# Substitutions in a minibinder against a glycoside hydrolase family 125 protein

Target, a glycoside hydrolase family 125 protein from Bacillota: MNKQVQCYGIYLHPQFGKIYAYETDGFGNYCLMDDANVPSLLSMPYLGYCKKEDTLYQHTRSFILSHHNPYYYQGTCASGIGSPHTPKNYIWHIALSMQGLTGTKEEAKKMINLILETSNNEGLCHEGFNKDEPSEYTRSWFAWANSLFAELVYQTYFVK

Starting binder: MTLKELLDIIKERLRPFFDDDEEYDEAVEFVEDILYQESDDAEILISDIESSPNQDRAAFGFVAVFYINFQMSKGRPVDFDLLAPVFR

Structure prediction before any mutation:
Amino acid sequence: MNKQVQCYGIYLHPQFGKIYAYETDGFGNYCLMDDANVPSLLSMPYLGYCKKEDTLYQHTRSFILSHHNPYYYQGTCASGIGSPHTPKNYIWHIALSMQGLTGTKEEAKKMINLILETSNNEGLCHEGFNKDEPSEYTRSWFAWANSLFAELVYQTYFVK
Amino acid sequence: MTLKELLDIIKERLRPFFDDDEEYDEAVEFVEDILYQESDDAEILISDIESSPNQDRAAFGFVAVFYINFQMSKGRPVDFDLLAPVFR
């Protein structure tokens, strides 16, 4: 599992301002990315590390959901965060659920619909799927992704 | 919670979605196959439910996920709005 973010993991980005770095060595070297694997920078408010309204988190969120994150893929069928553990251009459904859980209710509904559209009737949540061809995926059913999707559905439709 | 207890909850909550006994039995078998494919996957689901502040509501979320999975495995459309009232 990847390291938790630390106080010395704050980087002043020329475009995004202060952001959390995924990793730092404490000597001025920073790993500027996010991985769909939880714990991730995206998942920090879900894990209770910060509030989703926190300015430092929002700057970080803008960075990791952009082309500046090397694992953020933008495709014809979906855009989302992948992982160094799966092929390039593969988006993880767990990251789409986390994007919904850390976003507005409208974003949550969008992520639920996107997950349904990209499952291609081959099971609900995969590990990773091709951003331009969702029928190309690494696992047909992935317990961690489906567990988080269940939480997203509950929080979106059964709370409030 | 044991896997048996989880399956009992899922089966009880799936029942109202199915008028036909044979299709209900197919849906139950579908869930059983998923949960028995990988022991790690079943343990993850149980652990997630047990860590929830409301275990019944966590289990109900999974029932919705399994129902959706089953319908999609049959090539059927998913009507998400029909699921919301069942879990409130």

All structures and binding changes described here are computational predictions, not experimental observations.

## Design 1: L to M at position 45, R to Q at position 57, F to M at position 80

In the starting binder, L45 grazes target W141, R57 rests on Y154, and F80 contacts I112, L116 and Y157. As a result of the three substitutions, predicted affinity roughly holds, and the starting binder remains the incumbent. M45 brushes target A143, Q57 keeps Y154, and M80 trades L116 for V153. Individual effects could be small or could cancel.

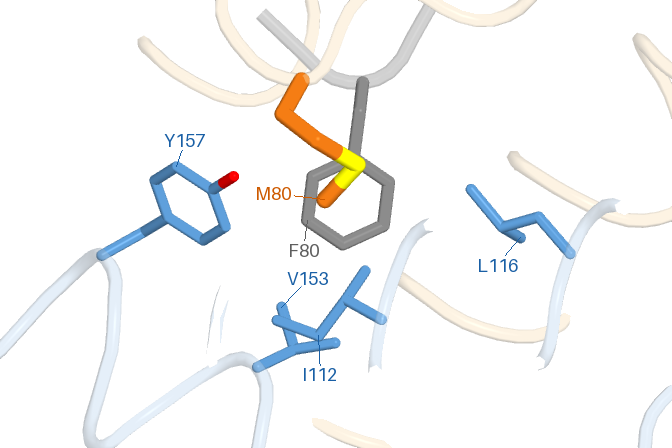
F to M at position 80, with the old side chain gray, the new one orange, and target I112, L116, V153 and Y157 blue. Dashes in these pictures mark polar contacts in a single prediction; the text follows the consensus of the predictions, so the two can differ.

## Design 2: G to L at position 61, N to Q at position 69

On binder helix 4, G61 scarcely reaches target A150, and N69 lies against G123. The pair is predicted to improve binding, and this design becomes the incumbent. L61 meets target Y154, while Q69 adds contact with L124 and hydrogen bonds to W141, N146 and the G123 backbone. Added nonpolar surface and a longer-reaching amide may both help, but their contributions are not separated.

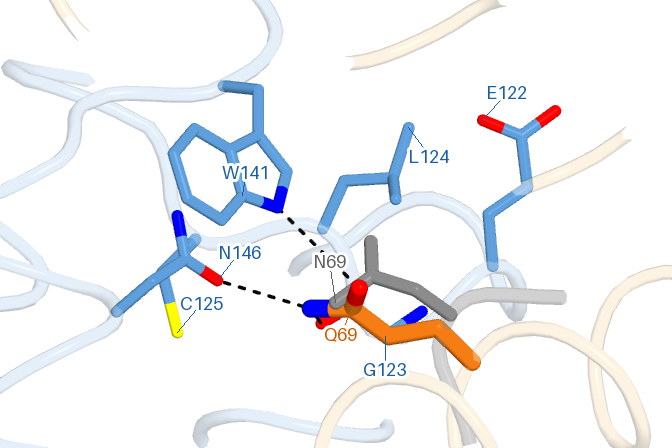
N to Q at position 69, with target G123, L124, W141 and N146.

## Design 3: D to V at position 41

Binder D41, on helix 3, forms a salt bridge with target R139, contacts W141, F142 and A143, and hydrogen bonds to the A143 backbone. The valine variant behaves in the model as a severely compromised binder and is discarded. It cannot be placed reliably on the target. Valine lacks a charged, hydrogen-bonding side chain, which probably explains the loss.

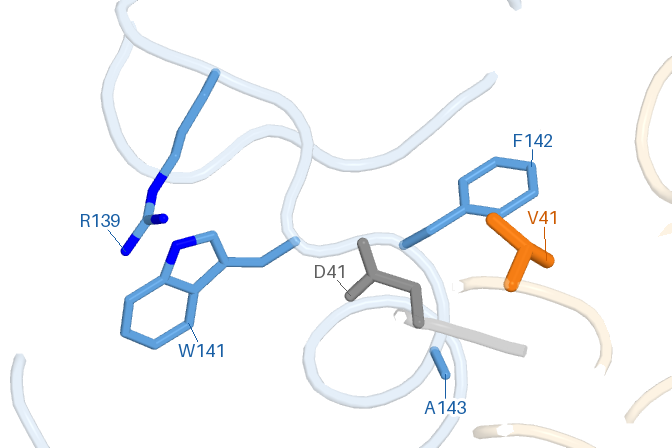
D to V at position 41, with target R139, W141, F142 and A143.

## Design 4: I to R at position 44

Binder I44, also on helix 3, sits against target A143 and W144. With arginine swapped in, the binder ends up weaker in the prediction, and the incumbent stays. No dependable bound arrangement emerges. A long, charged side chain plausibly suits this nonpolar patch poorly.

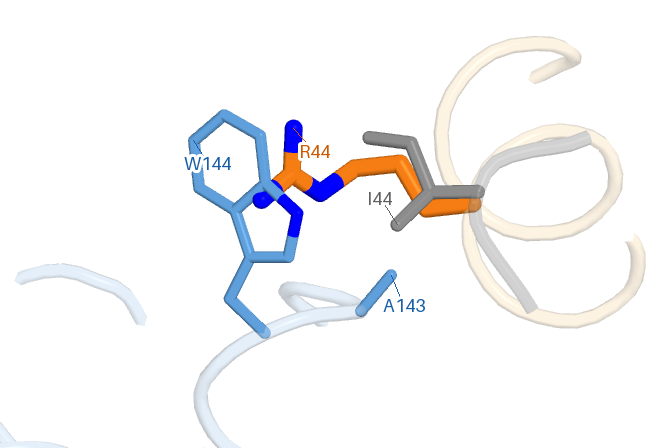
I to R at position 44, laid onto the earlier design's pose, with target A143 and W144.

## Design 5: L to F at position 61

Binder L61 leans on target Y154. If phenylalanine is introduced here, the target is expected to find the binder a looser partner, so leucine stays. F61 reaches target A150 and E151 as well as Y154, but binder I44 loses W144, M72 loses N121, and Q69 loses its hydrogen bond to W141. The larger ring may displace its neighbors.

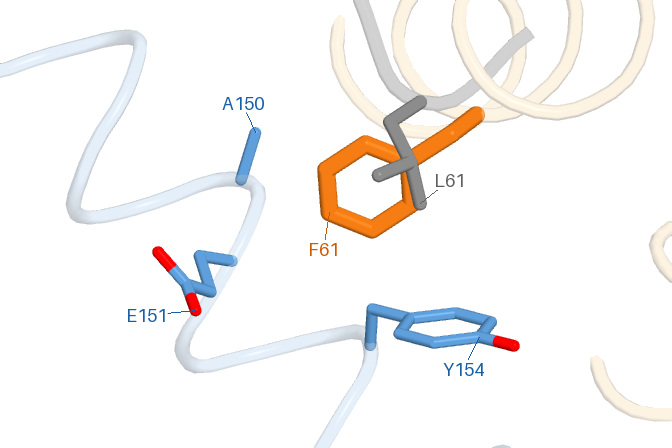
L to F at position 61, with target A150, E151 and Y154.

## Design 6: F to L at position 80

In the incumbent, F80 on helix 5 contacts target I112, V153 and Y157. According to the prediction, the leucine variant binds worse, and it is dropped. L80 retains only Y157, and binder M72 leaves target E122. Leucine appears too small to span this hydrophobic patch.

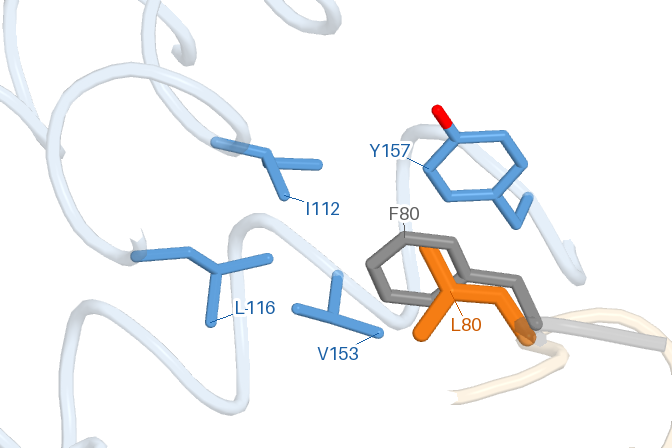
F to L at position 80, with target I112, L116, V153 and Y157.

## Design 7: E to I at position 38, F to L at position 87

Binder E38, in a loop, skims target S140 and W141, while F87 on helix 5 lies against Y154 and F158. As a result of these substitutions, predicted affinity falls sharply, and neither is kept. The binding mode becomes uncertain. Removing a ring from an aromatic cluster could be costly, but either substitution may be responsible.

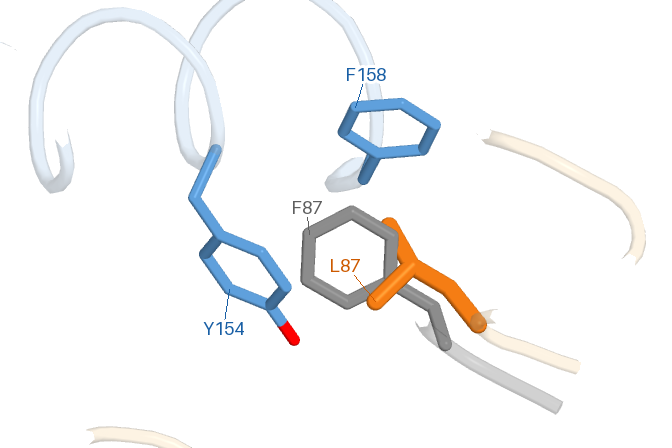
F to L at position 87, with target Y154 and F158.

## Design 8: E to F at position 38, F to Y at position 66, L to W at position 83

Binder E38 lies at the edge of target S140 and W141, F66 contacts W141, and L83 contacts F158. This combination is predicted to worsen binding greatly, leaving the incumbent in place. The model finds no convincing complex. The added hydroxyl at 66 or the bulk at 83 might crowd existing contacts, although no substitution is isolated.

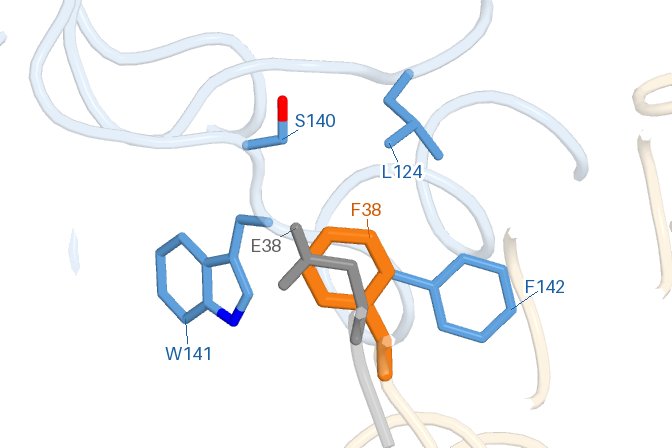
E to F at position 38, with target L124, S140, W141 and F142.

## Design 9: A to L at position 64

Binder A64, on helix 4, makes no persistent contact with the target. The leucine variant behaves computationally as a greatly improved binder and becomes the incumbent. L64 reaches target F158, binder F60 gains Y154 and F158, and I68 gains V153. Leucine probably fills a hydrophobic gap, outweighing the loss of a hydrogen bond from binder D48 to target S147.

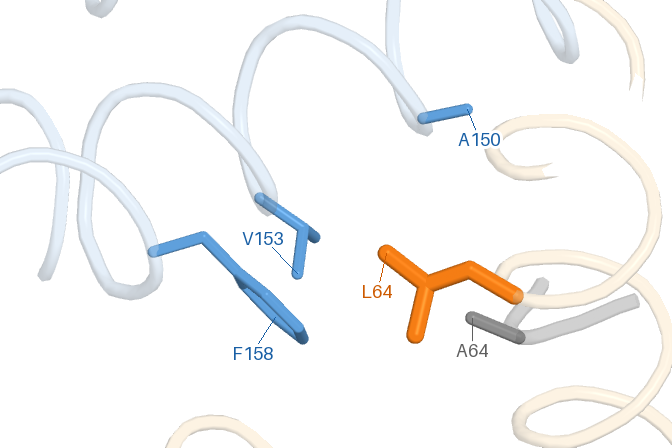
A to L at position 64, with target A150, V153 and F158.

## Design 10: I to Q at position 68

Binder I68, a helical turn further on, rests on target V153. Swapping in glutamine leaves a weaker predicted binder, which is set aside. Q68 only brushes target L116, G123 and F149, while binder V65 loses F149 and F80 loses L116. A polar amide seems a poor fit for these largely nonpolar surroundings.

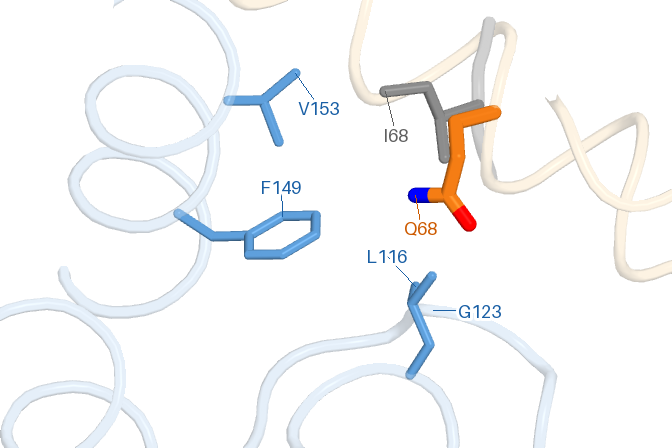
I to Q at position 68, with target L116, G123, F149 and V153.

## Design 11: V to G at position 65

Binder V65 nestles against target F149 and A150. With glycine here, the target is expected to find the binder a far looser partner, so valine stays. G65 hardly reaches target N146 and A150. Binder I68 picks up F149, but F60 loses F158, L61 loses A150, and D41 loses its hydrogen bond to A143. Glycine likely leaves a cavity and may destabilize helix 4.

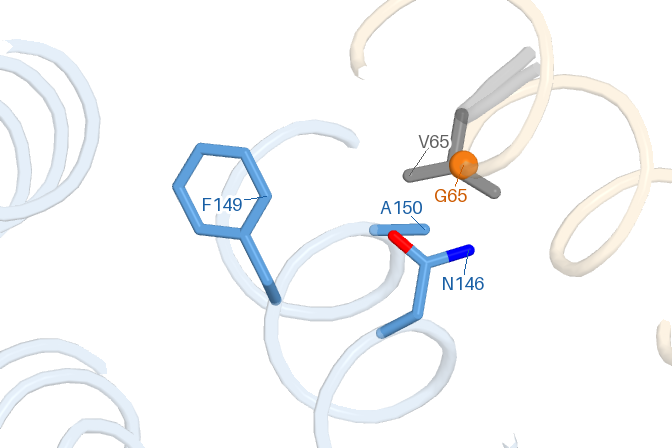
V to G at position 65, with target N146, F149 and A150.

## Design 12: L to I at position 45

Binder L45, on helix 3, contacts target W141 and A143. According to the prediction, the isoleucine variant binds better, and it becomes the incumbent. I45 shifts to target F142, and binder L64, V65 and I68 gain V153, N146 and L124, respectively. However, binder I34 and D41 lose W141, and D41 loses its hydrogen bond to A143. These mixed changes do not clearly explain the gain.

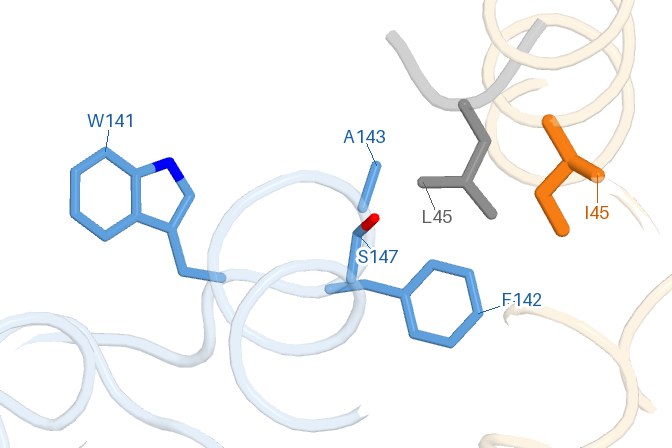
L to I at position 45, with target W141, F142, A143 and S147.

## Design 13: D to M at position 48

Binder D48, on helix 3, now has no stable target partner. As a result of the substitution, computed affinity increases, and this design takes over as incumbent. M48 lies against target A143 and W144, and binder M72 gains L124. A flexible nonpolar chain probably covers this patch better than an unpaired carboxylate.

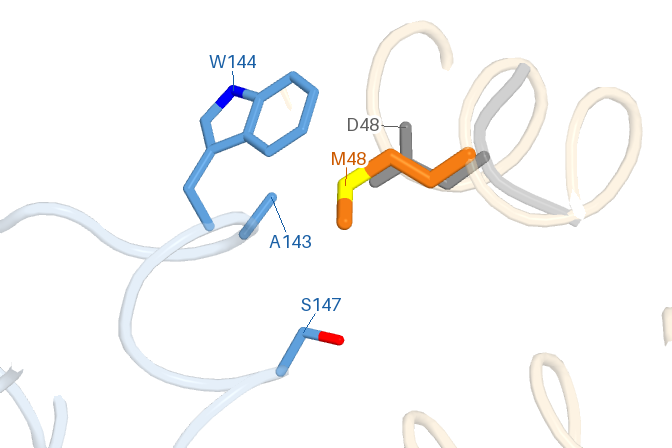
D to M at position 48, with target A143, W144 and S147.

## Design 14: F to M at position 80

Binder F80 still contacts target I112, V153 and Y157. Methionine, now introduced alone, is predicted to worsen binding greatly and is not retained. M80 loses I112, and binder L61, M72 and D81 lose target E151, L124 and Y157, respectively, although Q69 gains G123. The broad ring may brace this interface better. In design 1, the accompanying substitutions or the different background may have masked the cost.

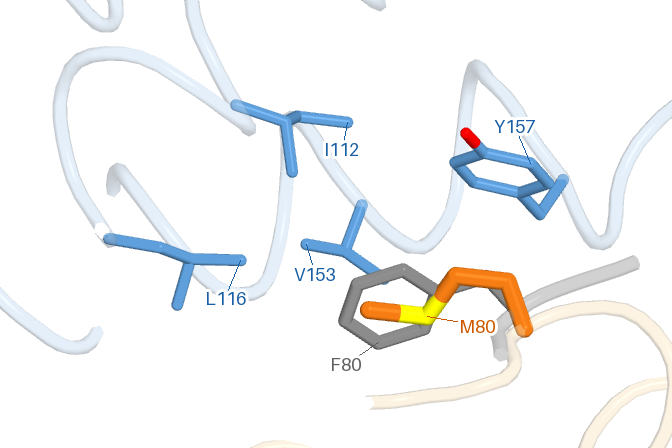
F to M at position 80, with target I112, L116, V153 and Y157.

## Design 15: E to F at position 38, S to L at position 39, D to E at position 41

Binder E38 and S39 make no lasting target contact, and D41 now rests only on target F142. The variant behaves in the model as an improved binder, and all three substitutions are kept. F38 meets target W141, while L39 remains unengaged. E41 contacts W141 and restores the R139 salt bridge and the A143 backbone hydrogen bond. Binder I34, I45 and F66 also gain W141, though M48 loses A143, F66 loses F142, and M72 loses L124. The longer acid and the enclosure of W141 plausibly help, but credit cannot be divided. F38 also appears in design 8, so its value may depend on context.

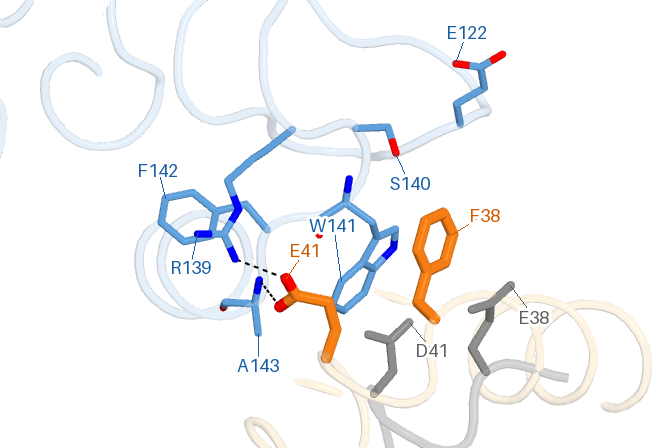
D to E at position 41 and E to F at position 38, with target R139, W141, F142 and A143.

## Final design

Design 15 is the best overall and is predicted to bind far better than the starting binder, with a confidently modelled interface. It carries F38, L39, E41, I45, M48, L61, L64 and Q69.

Final sequence: MTLKELLDIIKERLRPFFDDDEEYDEAVEFVEDILYQFLDEAEIIISMIESSPNQDRAAFLFVLVFYIQFQMSKGRPVDFDLLAPVFR

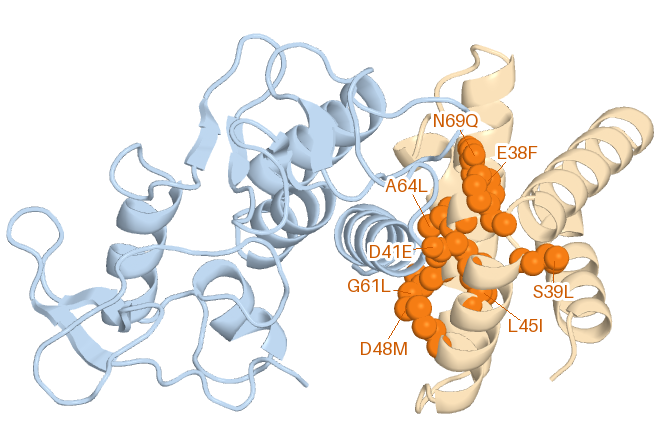
The final complex, with the target pale blue, the binder pale orange, and side chains that differ from the start as orange spheres.

## What the predictions favor

The predictions favor close hydrophobic coverage of the target surface around F149, V153, Y154, Y157 and F158. On the binder, this means aliphatic side chains at 61, 64, 65 and 68 and phenylalanine at 80, supported by F60 and F87. Nonpolar binder residues at 44 and 48 suit target A143 and W144, while I34, F38, I45 and F66 surround target W141. The favored polar anchors are an acid at binder position 41, facing target R139, and glutamine at 69, hydrogen bonding to target W141. Support for F38, E41, Q69 and F87 comes from combined substitutions.

The predictions disfavor valine in place of the acid at binder position 41, arginine at 44, phenylalanine at 61, glycine at 65, glutamine at 68, and leucine or methionine at 80. Filling gaps with nonpolar side chains tends to help in these models, provided the added bulk does not disturb neighboring contacts.